# Side-chain preferences of a minibinder against a DUF4232 protein

## The starting interface

The starting design is an 85-residue minibinder that sets its strands and loops against a surface, formed mostly of loops, on a DUF4232 domain-containing protein from Gammaproteobacteria. All structures and binding outcomes here are computed, and none has been tested experimentally.

Target sequence: MAHLNARFDDKEGLFEGASQSGTLLILRNISARACQVNAMPVISFEGAVGQQLAVFRKVPRGMRQEPVLSPVTVAAGAEVAVQLRWVASDAFDGNNCVTPEKVVVTLLGGTLRLPFGRQMCAASGDTEFFSQAPVGPATNEVQ

Starting design: NLLKLDVTDPDVNFDLVRVVEIYDDDHMFIVEVPESNLVYLGENTLRIYATPDGDQHFEVGEEYTAVFFDAKKKLVARKKFIFRN

Predicted complex (target, then binder):
């Protein structure tokens, strides 16, 4: 916590589709020393009174056994990114949407909380979900 | 891998379609198919060319859902299909 700052970078709508949405969660090392982050930080969501919401990371069907990834070193003043994607509108006609007030990022040294306020939807009877890429460069690959 | 799929439905005006999203049977997003990869063939038939995003792929024999949207992102149709090679 004391070593990292977090923000969203939507890349001017790069991740937006007809019912898809996404963002880069940018983690900046604000200390004078290198630090390490897990390659797959734990991300959770909170409601209006701080209650944990049932919104879970979903793994692609072909990747049911996830690889073990080494921690990522973040140099002093450097940034890394976590790509997040989710279904933002009722594409499944399930009338099953939630709008978490905050996202919580759990790191080796503590937690960070950011305002979220973005709609997430799932099919009727399903739990809302998101996909998460491993920690990577903060740069936009489409450049 | 590449999907080439023709979808026909006399009750759907596929000429309105400008984008298609494809989801797997677990509702995971596979690909957004832009208008440039859609060909309206007339007679309520739309041809779709799609290649999955990233490391994802279509599995032979698995069921997927195509979700069809017009220019204003309004739902036009939702169709299930089985991927064939």
């Amino acid at each position: 916590m004391a070593h990292l700052n977090a923000r969203f970078d939507d890349k001017e709508g790069l991740f937006e589709g007809a019912s898809q949405s996404g963002t880069l969660l940018i983690l900046r090392n604000i200390s004078a020393r290198a630090c390490q982050v897990n390659a797959m930080p734990v991300i959770s969501f909170e409601g209006a009174v701080g209650q944990q919401l049932a919104v879970f990371r979903k793994v692609p069907r072909g990747m049911r056994q996830e690889p073990v990834l080494s921690p990522v070193t973040v140099a002093a003043g450097a940034e890394v990114a976590v790509q997040l994607r989710w279904v933002a509108s009722d594409a499944f006609d399930g009338n099953n949407c939630v709008t978490p007030e905050k996202v919580v990022v759990t790191l080796l040294g503590g937690t960070l909380r950011l305002p979220f306020g973005r709609q997430m939807c799932a099919a009727s009877g399903d739990t809302e979900f998101f996909s998460q890429a491993p920690v990577g460069p903060a740069t936009n690959e489409v450049q | 891998n590449l999907l080439k799929l023709d979808v026909t439905d006399p009750d759907v005006n596929f000429d309105l379609v400008r984008v298609v999203e494809i989801y797997d049977d677990d509702h995971m997003f596979i690909v957004e198919v832009p208008e440039s990869n859609l060909v309206y063939l007339g007679e309520n038939t739309l041809r779709i060319y799609a290649t999955p995003d990233g490391d994802q792929h279509f599995e032979v024999g698995e069921e997927y859902t195509a979700v069809f949207f017009d220019a204003k992102k309004k739902l036009v149709a939702r169709k299930k299909f089985i991927f064939r090679n």

On the binder's second strand, E21 hydrogen-bonds to target A18 and S19, while Y23 bonds to target S19 and Q20 and rests against V87 and F92. The following binder loop, D25 to F29, forms salt bridges with target K58 and R61 and also reaches Q20, P60, F92, D126 and F129. Elsewhere on the binder, E62 pairs with target R61, F69 and K73 lie against target A18, and R78 bonds to the backbone of target A91. Every edit is to the binder, and each design is built from the best design so far.

## The target's S19 and F92 regions

The first design changes E to K at position 21 and is predicted to perform far worse against the target than the start. The glutamate hydrogen-bonds to target S19 and the backbone at A18 and S19, whereas the lysine variant cannot be placed reliably. Lysine reverses the charge and cannot accept hydrogen bonds, which probably makes it a poor partner for this loop.

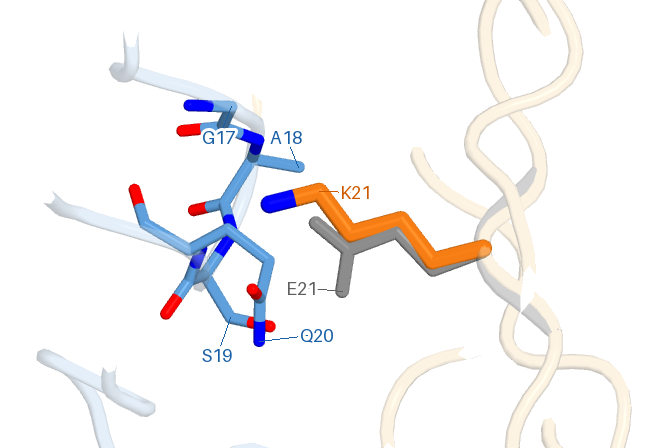
E to K at position 21, overlaid on the earlier pose near target A18 and S19, with the old side chain gray, the new one orange and target residues blue. Throughout, dashed lines are the polar contacts of just the one model drawn; the description keeps to bonds found in a majority of the models.

Changing H to K at position 27 together with L to V at position 75 is predicted to give a far better binder. In the binder loop, histidine touches target F92 and hydrogen-bonds to D126, while lysine lies against F92 and F129, perhaps helped by its flexibility. Binder F69 also gains contact with target S19. Loop position 75 makes no lasting contact with either side chain, so position 27 is the likelier cause, although the pair does not isolate it. Both edits are carried forward in the best design so far.

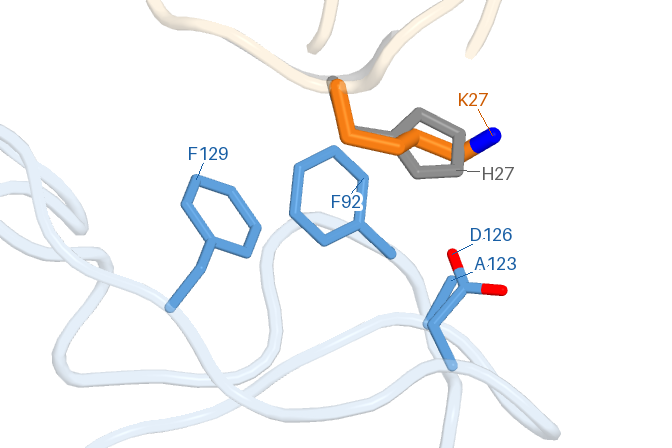
H to K at position 27, among target F92, A123, D126 and F129.

Applied to this binder, F to K at position 29 yields far looser predicted binding. Both loop side chains touch target Q20, but lysine brings a positive charge close to target R85. Repulsion is a plausible cause, and binder Y23 also loses its contact with target V87. The phenylalanine stays.

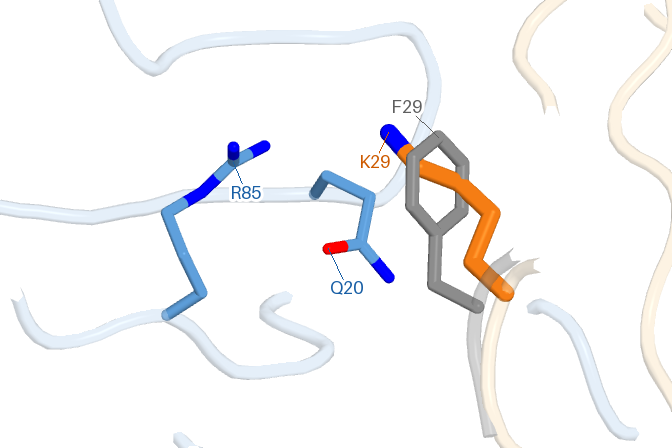
F to K at position 29, beside target Q20 and R85.

With E to Y at position 21 and R to W at position 78, the binder is expected to hold the target far less avidly. In the best design so far, binder E21 bonds to the target backbone from A18 to Q20, and R78, on the seventh strand, bonds to target A91 and forms a salt bridge with D93. The aromatic replacements remove both charges and leave no dependable binding arrangement, so the damage cannot be apportioned.

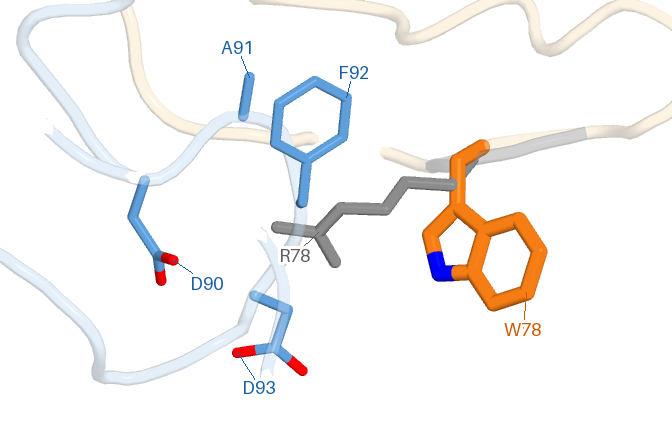
R to W at position 78, overlaid on the earlier pose near target D90, A91, F92 and D93.

The design with E to D at position 32 and K to N at position 73 performs, in prediction, on par with the best design so far. On the third strand, the shorter aspartate loses glutamate's hydrogen bond to the backbone of target A18, while asparagine in the loop touches A18 as lysine does. Neither that bond nor the lysine's charge seems essential, and neither edit is kept.

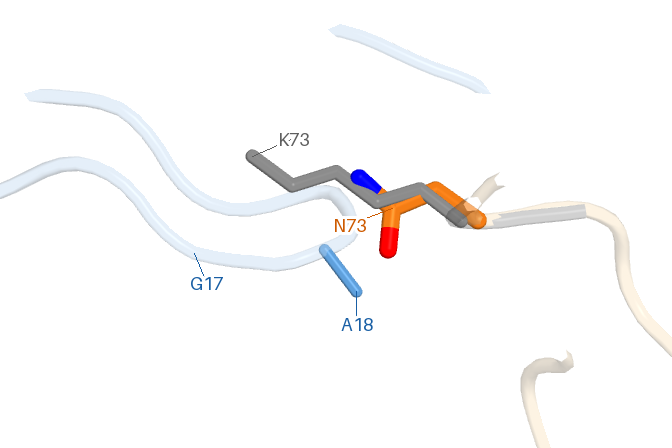
K to N at position 73, next to target G17 and A18.

K to N at position 27 is predicted to leave binding essentially unchanged. Asparagine keeps the contact with target F92 and gives up the one with F129. This suggests that the position needs neither a positive charge nor the reach to F129. Lysine is retained.

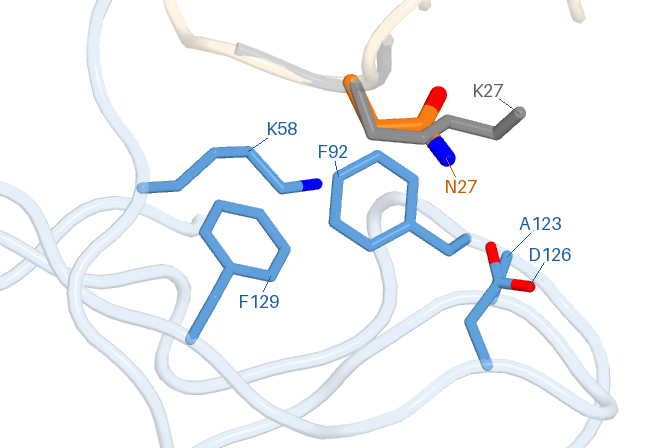
K to N at position 27, with target F92, D126 and F129.

E to R at position 21, combined with R to V at position 78, yields a far looser binder in the computation. No reliable pose emerges to show new contacts. Arginine cannot accept hydrogen bonds from the target's S19 loop as glutamate can, and valine cannot form a salt bridge with target D93, so either edit could be responsible.

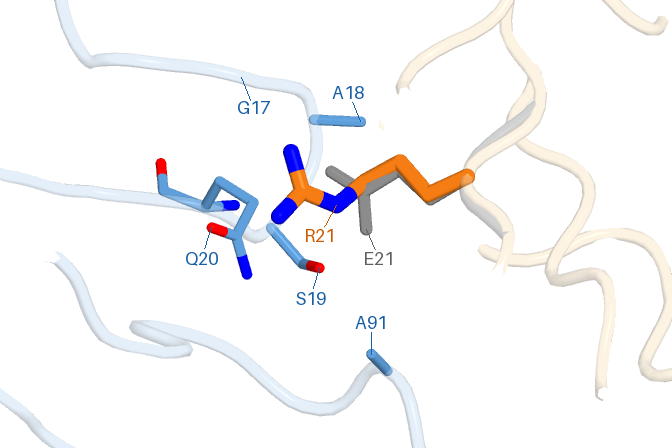
E to R at position 21, overlaid on the earlier pose near target A18, S19, Q20 and A91.

## The target's K58 loop and the surroundings of A18

With D to Q at position 26 and F to M at position 69, the modelled binder engages the target far less avidly. Glutamine preserves the loop's backbone hydrogen bond to target K58, but loses aspartate's salt bridge and packing there. On the sixth strand, methionine touches target A18 alone, where phenylalanine also covers S19. Both the lost charge pairing and the reduced coverage may contribute.

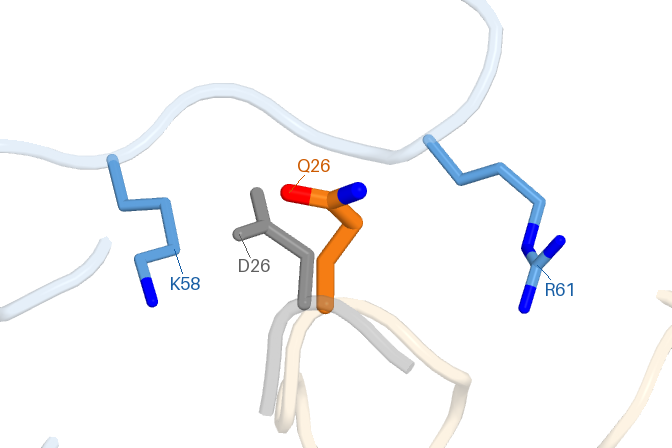
D to Q at position 26, facing target K58 and R61.

The variant with K to R at position 73 is predicted to perform about as well as the best design so far. Arginine stays against target A18 and adds a hydrogen bond to the backbone of G17. The added bond brings no evident benefit, and the edit is not adopted.

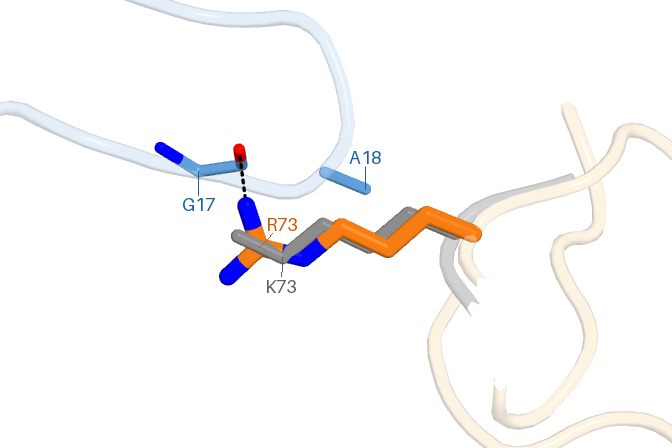
K to R at position 73, beside target G17 and A18.

E to Q at position 21 is predicted to make a far poorer binder. Glutamine is nearly the size of glutamate, yet this design has no well-defined position on the target. Because the edit stands alone and changes little but the end group, it suggests that the bonds to target A18, S19 and Q20 depend on the charged carboxylate.

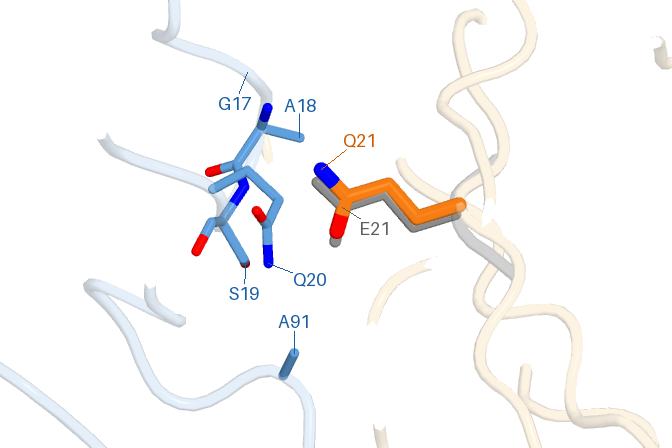
E to Q at position 21, overlaid on the earlier pose near target A18, S19 and Q20.

M to H at position 28 yields much weaker computed binding. Methionine extends from the binder loop to target K58, P60 and F129, whereas histidine misses F129. Nearby, binder D25 and D26 lose their salt bridges to target R61 and K58, respectively. A flexible, nonpolar side chain may help seat this whole stretch of the binder.

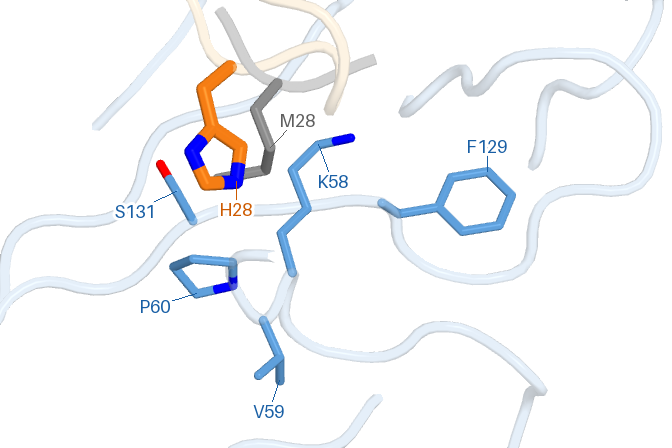
M to H at position 28, among target K58, P60 and F129.

With M to N at position 28 and E to D at position 59, the design is expected to bind less avidly. Asparagine only grazes target K58, giving up methionine's contacts with P60 and F129. Binder D26 switches its salt bridge from target K58 to R61, and the backbone of binder K27 gains a bond to K58. Binder loop position 59 has no stable contact before or after, so the lost nonpolar packing is the more plausible cause.

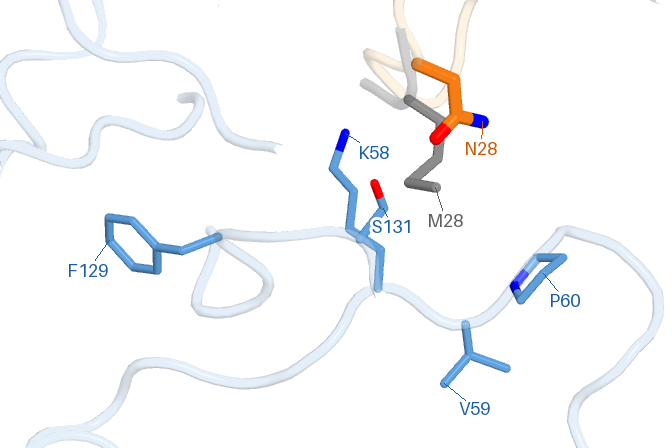
M to N at position 28, with target K58, P60 and F129.

The design with L to P at position 41 and K to N at position 73 is computed to perform on par with the best design so far. Position 41, on the fourth strand, has no persistent target contact in either form, and asparagine again takes over lysine's contact with target A18. Although proline often disrupts strands, no net penalty appears here. Neither edit is carried forward.

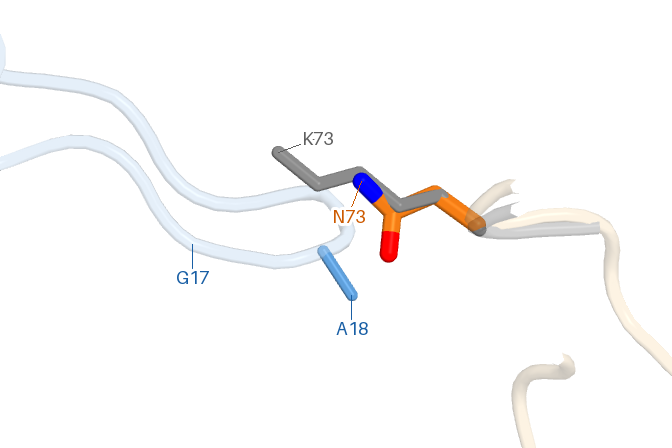
K to N at position 73, near target G17 and A18.

## The surface between target Q20 and F92

E to I at position 32 and R to M at position 78 are together predicted to leave a far poorer binder. Isoleucine exchanges the hydrogen bond to target A18 for packing against G17 and Q20. Methionine touches target F92 but loses arginine's bond to A91 and salt bridge with D93. Since the A18 bond appears dispensable in the design with aspartate at position 32, losing the arginine may matter more, though binder Y23 also loses its bond to target Q20 and its contact with V87.

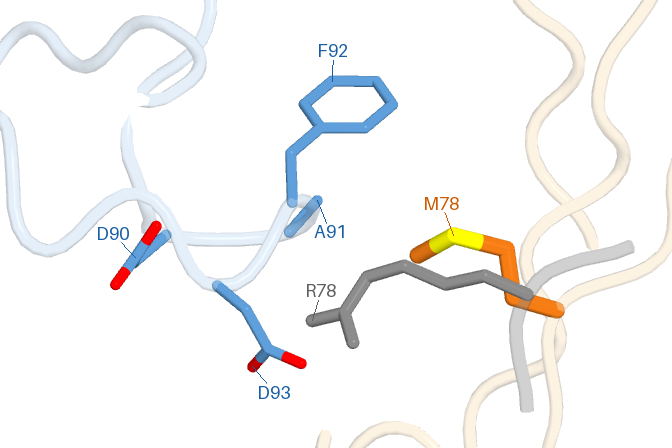
R to M at position 78, beside target A91, F92 and D93.

E to W at position 21, applied with F to Y at position 69, yields a looser predicted binder. Tryptophan replaces glutamate's hydrogen bonds with packing against target Q20, V87, A91 and F92. The new tyrosine keeps phenylalanine's contacts and adds a bond to target S19, while binder Y23 loses its bonds to S19 and Q20. These new contacts may sustain a pose without the carboxylate, but apparently do not make up for what is lost.

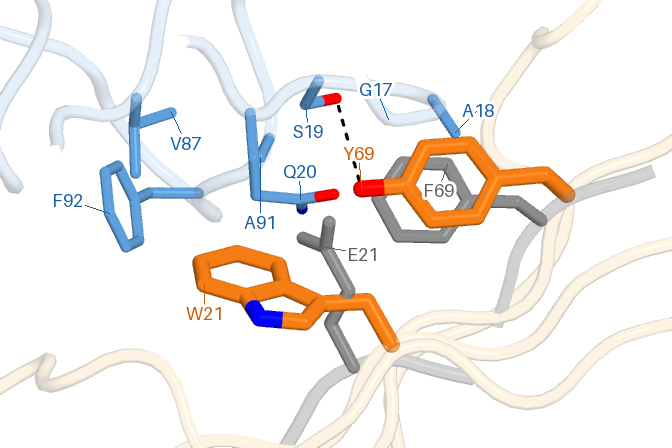
E to W at position 21 and F to Y at position 69, with target A18, S19, Q20, V87, A91 and F92.

With K to R at position 27 and K to H at position 73, the design is expected to bind much as before. Arginine stays on target F92, trades F129 for A123 and forms a salt bridge with D126. Histidine, like lysine, rests against target A18. Both positions seem to tolerate some variety, and the lysines remain.

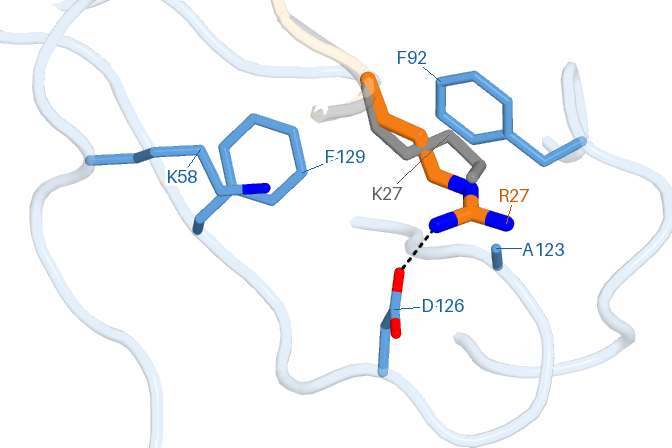
K to R at position 27, among target F92, A123, D126 and F129.

The variant with K to I at position 27 is predicted to perform far worse than the best design so far. Isoleucine touches target F92 and F129 just as lysine does, so these contacts do not explain the result. Binder E21 loses its bond to the backbone of target Q20, but that also happens in designs with no penalty. A branched, nonpolar side chain may suit this loop poorly.

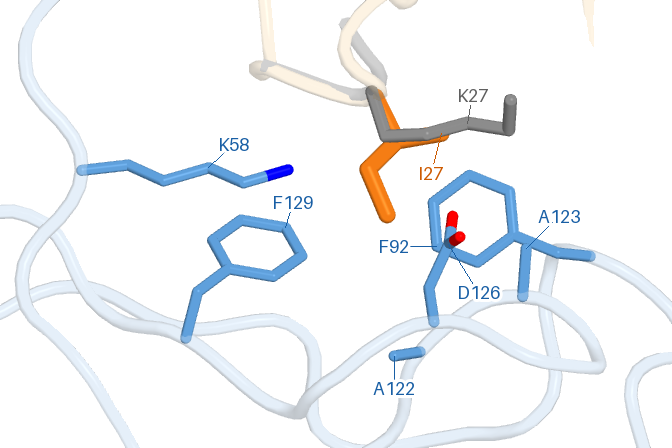
K to I at position 27, with target F92, D126 and F129.

Y to F at position 23 is predicted to give a better binder. Removing the hydroxyl ends the hydrogen bonds to target S19 and Q20, and the ring leaves V87 while staying against F92. Binder E32 gains contact with target G17. One possible explanation is that the hydroxyl's bonds do not repay the cost of taking it out of water. The edit is kept.

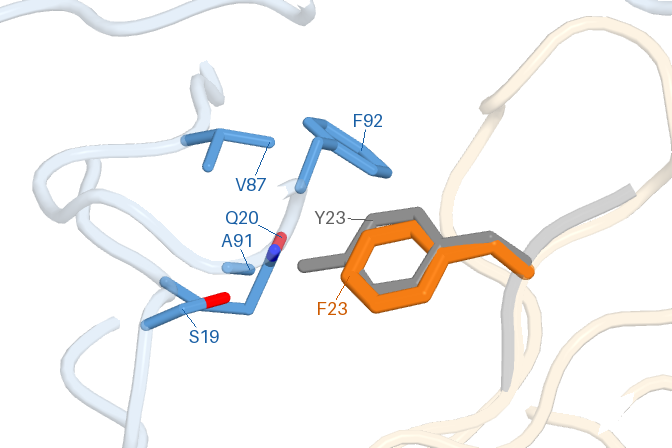
Y to F at position 23, near target S19, Q20, V87 and F92.

## The interface as a whole

The best design overall carries Y to F at position 23, H to K at position 27 and L to V at position 75. It is predicted to bind far better than the start, with a confidently modelled interface in which binder K27 now touches target F92 and A123 and pairs with D126.

Final design: NLLKLDVTDPDVNFDLVRVVEIFDDDKMFIVEVPESNLVYLGENTLRIYATPDGDQHFEVGEEYTAVFFDAKKKVVARKKFIFRN

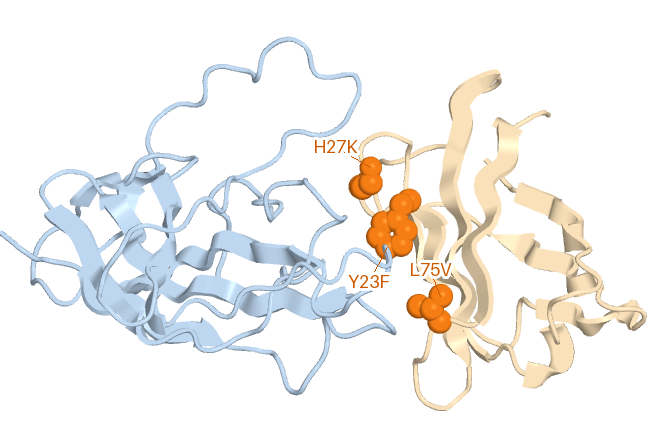
The final complex, with the target pale blue, the binder pale orange and side chains that differ from the start as orange spheres.

The predictions favor glutamate at binder position 21 to engage target A18 and S19, and even glutamine is a poor substitute. They also favor nonpolar packing from phenylalanine at 23 against target F92, methionine at 28 against target K58, P60 and F129, and phenylalanine at 29 against target Q20. Aspartate at 26 for target K58, arginine at 78 for target D93 and phenylalanine at 69 over target A18 and S19 appear worth preserving, although that evidence comes only from paired edits.

Binder position 27 accepts lysine, asparagine or arginine, and position 73 tolerates several polar side chains. The predictions argue against isoleucine at 27, polar replacements at 28 and a positive charge at 29 beside target R85. They also give no general reward for extra hydrogen bonds: the favored binder keeps the carboxylate at 21 and does without the hydroxyl at 23.